# A nanobody at the surface of Rhodococcus UdgX

The target is a UdgX family uracil-DNA binding protein from Rhodococcus: MVVHPGAQNHLPDTRDIVSLATAVAGCRGCDLYRAAEPAVFGAGPTSARILLVGDQPGDDDLDAESWAGFAEPFAGHAGRLLDDALAAAGIDRHDVYRTTAVKHVRFDRAGRRRIRKKPSGSQITACRPWLLAELAVVRPRVVVCLGATAAHSLLGADVRVAGRRGTILRLPEWLHVAGDPAVIVTIHPSAVLRAWTNQDDAFDSLVRDLRRAVGYAGETAPVSPADRCP

The starting binder is a nanobody: QVQLQESGGGLVQAGGSLRLSCAASGNTPGIFIMGWYRQAPGKEREFVASISNLGSTLYADSVKGRFTISRDNAKNTVYLQMNSLKPEDTAVYYCAVAAALEPGGGIVETYWGQGTQVTVSS

Structure prediction before any mutation:
Amino acid sequence: MVVHPGAQNHLPDTRDIVSLATAVAGCRGCDLYRAAEPAVFGAGPTSARILLVGDQPGDDDLDAESWAGFAEPFAGHAGRLLDDALAAAGIDRHDVYRTTAVKHVRFDRAGRRRIRKKPSGSQITACRPWLLAELAVVRPRVVVCLGATAAHSLLGADVRVAGRRGTILRLPEWLHVAGDPAVIVTIHPSAVLRAWTNQDDAFDSLVRDLRRAVGYAGETAPVSPADRCP
Amino acid sequence: QVQLQESGGGLVQAGGSLRLSCAASGNTPGIFIMGWYRQAPGKEREFVASISNLGSTLYADSVKGRFTISRDNAKNTVYLQMNSLKPEDTAVYYCAVAAALEPGGGIVETYWGQGTQVTVSS
Repeated sequence: MVVHPGAQNHLPDTRDIVSLATAVAGCRGCDLYRAAEPAVFGAGPTSARILLVGDQPGDDDLDAESWAGFAEPFAGHAGRLLDDALAAAGIDRHDVYRTTAVKHVRFDRAGRRRIRKKPSGSQITACRPWLLAELAVVRPRVVVCLGATAAHSLLGADVRVAGRRGTILRLPEWLHVAGDPAVIVTIHPSAVLRAWTNQDDAFDSLVRDLRRAVGYAGETAPVSPADRCP
Repeated sequence: QVQLQESGGGLVQAGGSLRLSCAASGNTPGIFIMGWYRQAPGKEREFVASISNLGSTLYADSVKGRFTISRDNAKNTVYLQMNSLKPEDTAVYYCAVAAALEPGGGIVETYWGQGTQVTVSS
């Protein structure tokens, strides 16, 4: 197993969002920087109550060799679908912070083509310090993990999206994230594009999960008689 | 496997129009993105336009306002309407599609056509 040095030594001394975005360009915490595609950092207001986490840059590119380059996460067709889902859930896309678990895209070769692949567990672990730094700056009330890679980064390798939809989770204590945000796991917007025969159902379920995030972003705290001890 | 057949290229005067089409056939759970790339002699292949199965479009800056991409999902066919053509649009135009390799959509592969020549004379 290749041991990656990790991103921790690439984080800047000053941890404001501008300093983080500048420093990520030089990250060599894992091997993904070698693909010559630049790192893509998170984008959105640091005051966002909802933080969305995808897997990696370039959500729906056709071919690595024709990669158009994205200035921010979710800039492709999956990002356009995500914007539609946010709007349907009553969320202004400019009020959320969007990022990815891994800041560089992963490609493997298939003959003369590059095929986009999910980041490995070791690449996710190596890149996690950037995501934790974003969480420390934004301090969201809700984190939405869009897909298995995001869930792996923040909740662990054995969390499955299908098994955890419909529940509210919290981050593991060992991540040391302040604020104890609610965590929702749902499908990645690319999965809606890829669910050809079931697209409407996949889209509707993504919207439903995003509406749940709105409820936990601090609109009204749920209180029930069962939650109160006498 | 997905197979692509482009058509509609040819010779046209500057300022003219052409319409390219590309039909996709073969066995796949679904083709979720279709698009066009081009390669001029001595240059790298570059992105032109793409369209998702839900109708979302992306264009290279160099073609915005002149080119329009569309698709017919029932026929798995993508079209590129090219208006106000310029000599710098001269290239081989390649159809490309992103297709799922399995029903869960976990792995995506890009398939390429053989290309069709577009020549814009001044």

The binder's CDR2 gathers around target His77 and Arg80, while its framework and CDR3 meet an acidic loop carrying target Leu62. CDR1 and CDR3 both approach the target stretch from Leu193 to Trp196. Numbering runs sequentially along each chain and follows no antibody scheme. All structures here are predicted, and every verdict on binding is computed from them rather than measured.

Each step modifies the reference, the best design so far, which stays the same unless a change is carried forward.

## The edge at target Arg194 and Trp196

The first step, p.Gly30Asp, replaces a CDR1 glycine that grazes target Trp196. The predicted consequence is greatly weakened binding. No reliable pose emerges, so the cause is uncertain; the loop may need glycine's flexibility or small size.

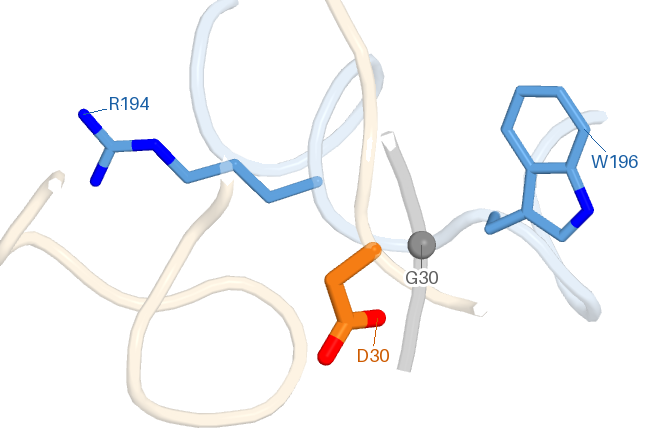
The p.Gly30Asp change is laid onto the reference pose, with the old residue gray, the new one orange, and target Arg194 and Trp196 blue. These views use one predicted model apiece and draw its polar contacts as dashes; some don't hold up in repeat predictions, and the text doesn't count them.

In CDR3, p.Gly105Arg alters a glycine in faint contact with target Arg194. With this change, the binder is expected to hold far more loosely. It cannot be placed with confidence, perhaps because a bulky cation sits poorly beside another arginine.

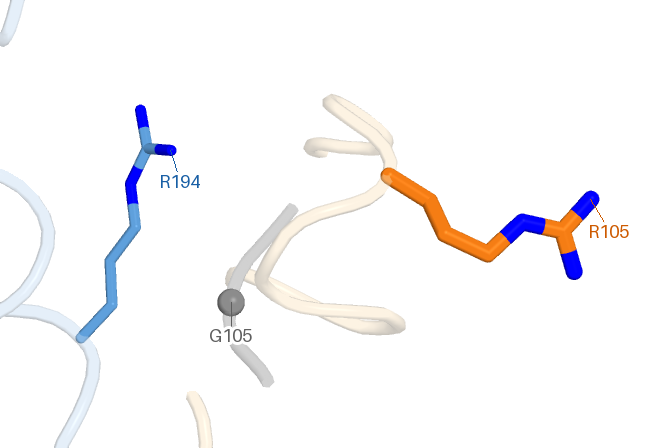
The p.Gly105Arg change is overlaid on the reference pose beside target Arg194.

Next, p.Phe32Tyr/p.Val108Lys changes two residues resting on target Arg194, with the phenylalanine also touching target Leu193. The pair is likely to be very detrimental to binding. The model finds no convincing arrangement. Charge repulsion from lysine or crowding by the tyrosine hydroxyl could be responsible.

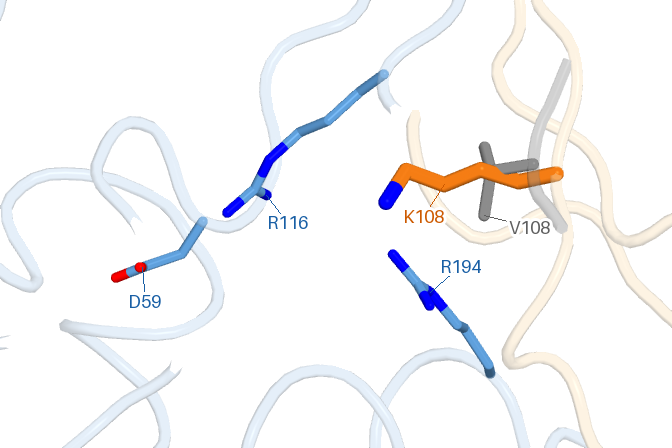
The p.Val108Lys change is overlaid on the reference pose near target Asp59, Arg116 and Arg194.

## CDR2 and the surroundings of target His77

In p.Leu54Ala/p.Ser56Met, the original leucine lies against target Leu81, Leu193 and Gln199, and the serine hydrogen-bonds to target His77 and touches Arg80. The computed result is much weaker binding. No dependable pose remains; lost nonpolar contact and a lost hydroxyl are both plausible causes.

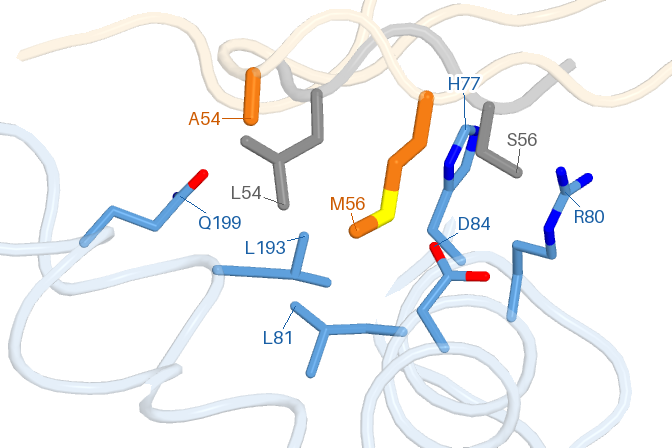
The p.Leu54Ala/p.Ser56Met pair appears with target His77, Arg80, Leu81, Leu193 and Gln199.

The change p.Asn53Lys removes an amide that hydrogen-bonds to the backbone of target Leu193. The variant is predicted to bind about as before. Lysine bonds to the backbone of target Ala195 instead, apparently trading one polar contact for another. The reference keeps asparagine.

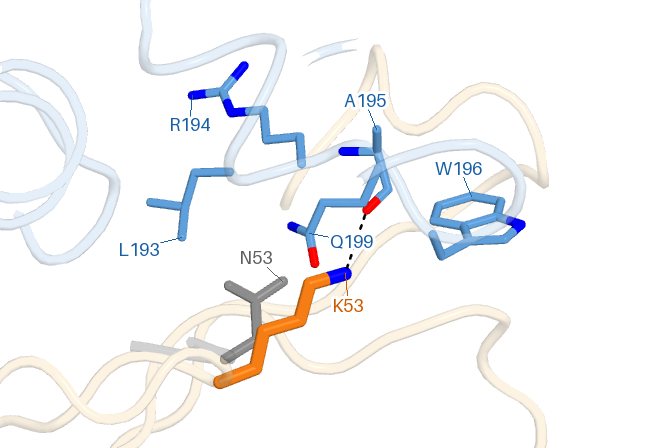
The p.Asn53Lys change appears with target Leu193, Ala195 and Gln199.

With p.Ser56Lys, the serine contacting target His77 and Arg80 changes alone. Relative to the reference, this is likely to harm binding severely. The pose becomes uncertain. As with methionine, a long side chain probably cannot replace a compact hydroxyl here, and target Arg80 may also repel the charge.

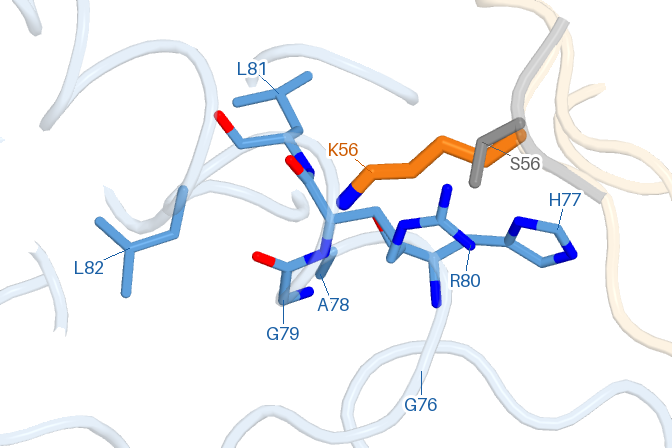
The p.Ser56Lys change is overlaid on the reference pose near target His77 and Arg80.

The step p.Ser50Met/p.Ser52Asn replaces two serines, the first hydrogen-bonded to target His77 and the second nestled against it. The modelled consequence is a large loss of binding. No trustworthy complex results. Space around the histidine seems limited, although neither change can be blamed separately.

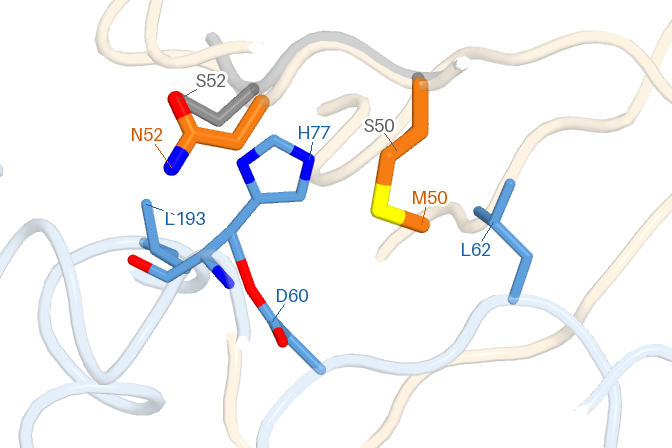
The p.Ser50Met/p.Ser52Asn pair is overlaid on the reference pose near target Leu62 and His77.

## The loop around target Leu62

The change p.Thr110Ala trims a CDR3 threonine that touches target Leu62 and Asp63 and hydrogen-bonds to the Leu62 backbone and, through its own backbone, to target Arg113. The binder is expected to hold much as before. Alanine only brushes target Leu62, while binder Leu58 gains contact with target Arg80. The threonine's bonds thus appear dispensable, but the change is not kept.

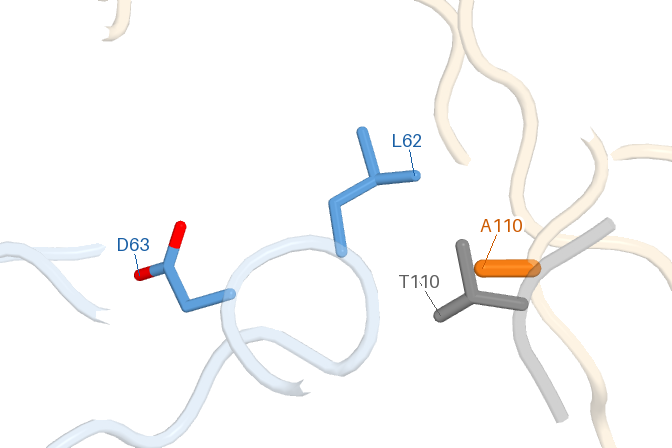
The p.Thr110Ala change appears with target Leu62 and Asp63.

In p.Ile33Met/p.Leu54Val, the isoleucine starts against target Asp60, Leu62 and His77, and the leucine against target Leu81, Leu193 and Gln199. The combination is predicted to be highly detrimental. It yields no reliable pose. Both replacements remain hydrophobic, suggesting that shape matters at one or both positions.

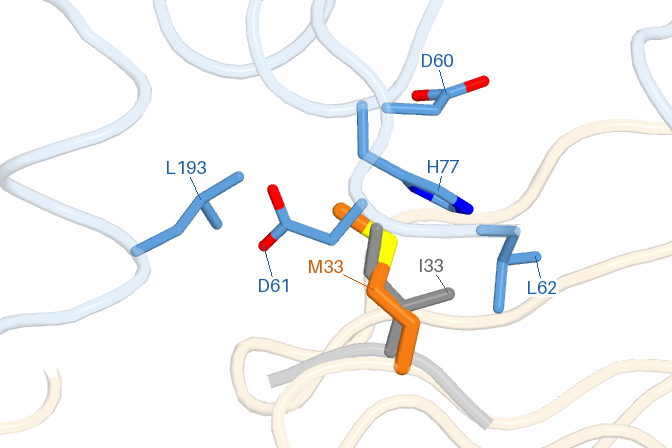
The p.Ile33Met change appears with target Asp60, Leu62 and His77.

## CDR3 and CDR2 across the site

The step p.Val108Thr puts a hydroxyl on a side chain that leans on target Arg194. Its predicted consequence is strengthened binding. Threonine hydrogen-bonds to target Asp61, and binder Ala100 gains contact with target Trp196. Keeping valine's shape while offering the carboxylate a donor plausibly explains the gain. This variant becomes the reference.

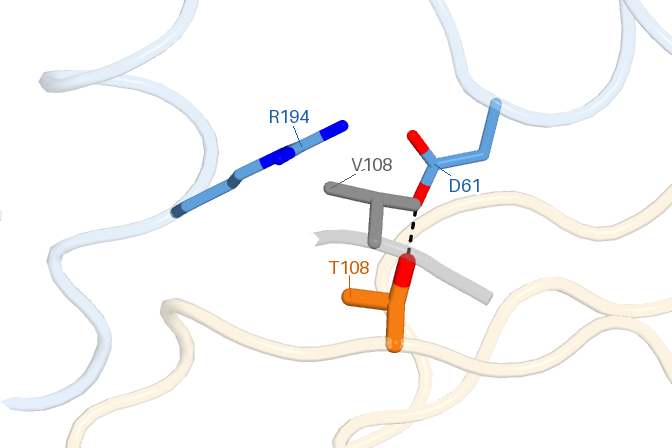
The p.Val108Thr change appears with target Asp61 and Arg194.

Next, p.Ser50Thr/p.Gly105Ala adds a methyl both to the serine bonded to target His77 and to the glycine skimming target Arg194 and Trp196. So altered, the binder is expected to bind more loosely. Thr50 keeps the bond and presses against the histidine, while Ala105 grazes the arginine. Binder Leu101 and Glu109 gain contacts with target Ile115 and Arg113, respectively, but binder Tyr37 loses its bond to the target Leu62 backbone and binder Ala100 leaves target Trp196. These mixed shifts identify no clear cause.

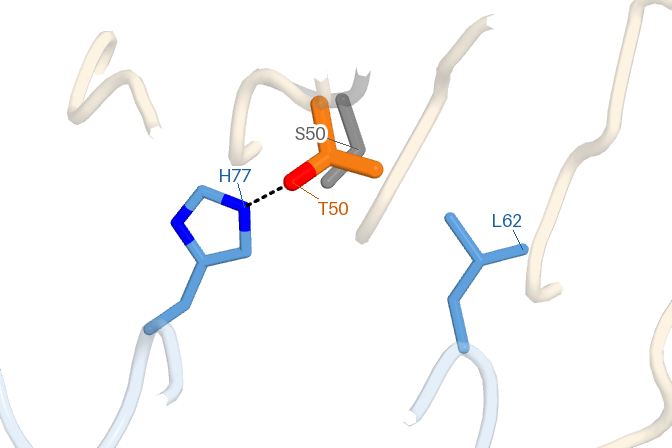
The p.Ser50Thr change appears with target Leu62 and His77.

The pair p.Leu58Val/p.Thr108Glu replaces a leucine lying on target Gly76 and His77 and the threonine bonded to target Asp61. It is likely to be neutral for binding. Val58 touches target His77 and Arg80, and Glu108 forms a salt bridge with target Arg194. That gain may be offset as binder Ala98 and Thr110 lose packing against target Leu62. Neither change is retained.

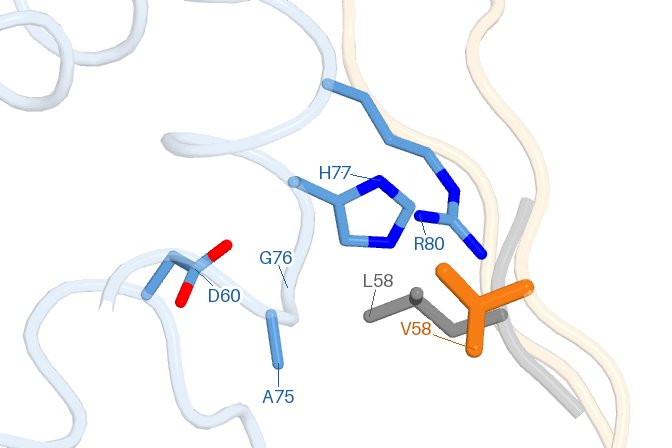
The p.Leu58Val change appears with target Gly76, His77 and Arg80.

In p.Gly106Ser/p.Thr108Val, a glycine at the fringe of target Arg194 becomes serine, and the threonine bonded to target Asp61 reverts to valine. The computed result is stronger binding, and both changes are carried forward. Val108 again rests on target Arg194, while Ser106 only skims target Lys118 and Arg194. Binder Ala100 shifts its packing from target Trp196 to Arg194, binder Pro103 meets the tryptophan, and binder Gly104 forms a backbone-to-backbone hydrogen bond with the arginine. Serine may act indirectly, favoring a loop shape that fits this edge.

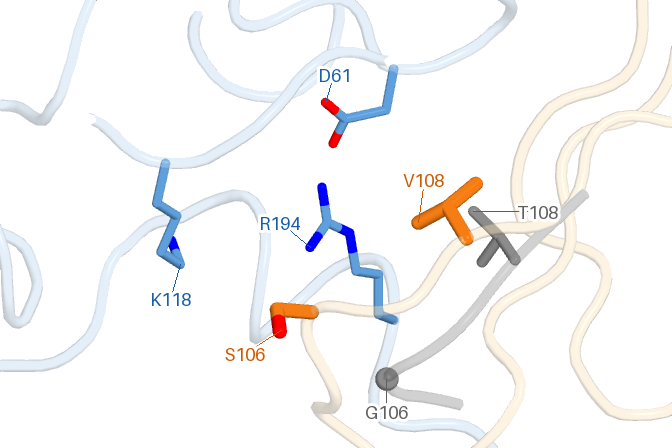
The p.Gly106Ser/p.Thr108Val pair appears with target Asp61, Lys118 and Arg194.

The change p.Glu102Thr replaces a CDR3 glutamate in light contact with target Arg194 and Trp196. With threonine, the binder is predicted to bind far more loosely. The new residue has no stable target contact, and binder Ser56, Ala100 and Pro103 lose their packing against target Arg80, Arg194 and Trp196, respectively. Glutamate may support the loop's shape or attract the nearby arginine.

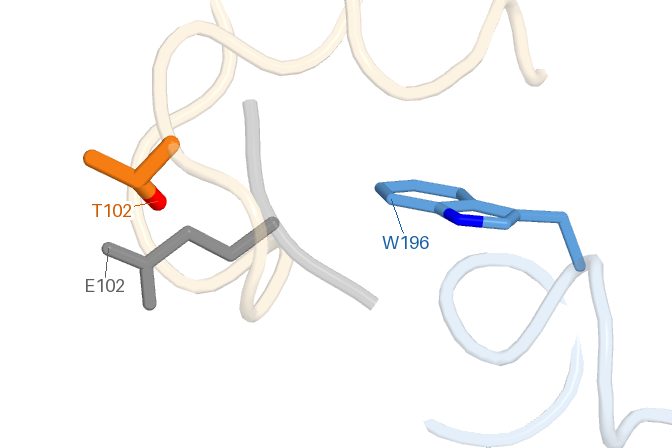
The p.Glu102Thr change appears with target Trp196.

## The whole interface

The best design comes from the p.Gly106Ser/p.Thr108Val step: QVQLQESGGGLVQAGGSLRLSCAASGNTPGIFIMGWYRQAPGKEREFVASISNLGSTLYADSVKGRFTISRDNAKNTVYLQMNSLKPEDTAVYYCAVAAALEPGGSIVETYWGQGTQVTVSS

Because position 108 has returned to valine, it differs from the start only by p.Gly106Ser. That single change gives far better predicted binding, with a confidently modelled interface.

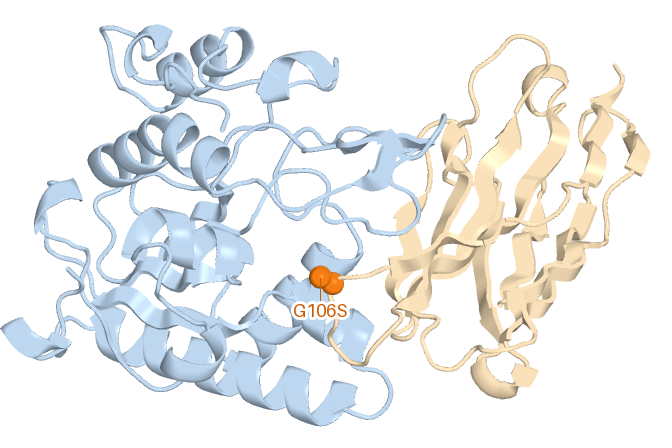
The complex shows the target in pale blue, the binder in pale orange, and the p.Gly106Ser side chain as orange spheres.

The predictions favor small serines at binder positions 50, 52 and 56 around target His77, with the most direct evidence for Ser56. They also favor keeping the hydrophobic shapes of binder Phe32, Ile33 and Leu54, although these are tested only in paired changes. Along target Arg194 and Trp196, they favor a CDR3 with Glu102, Gly105 and Ser106, in which Ala100, Pro103 and the backbone make the close contacts.

Binder position 108 accommodates valine, threonine or, in one pairing, glutamate, and positions 53 and 110 show some latitude. The changes to avoid are added bulk around target His77, positive charge at binder position 105 and possibly 108, aspartate at 30, and threonine at 102. On this surface, a binder residue with little direct contact can still matter greatly to predicted binding.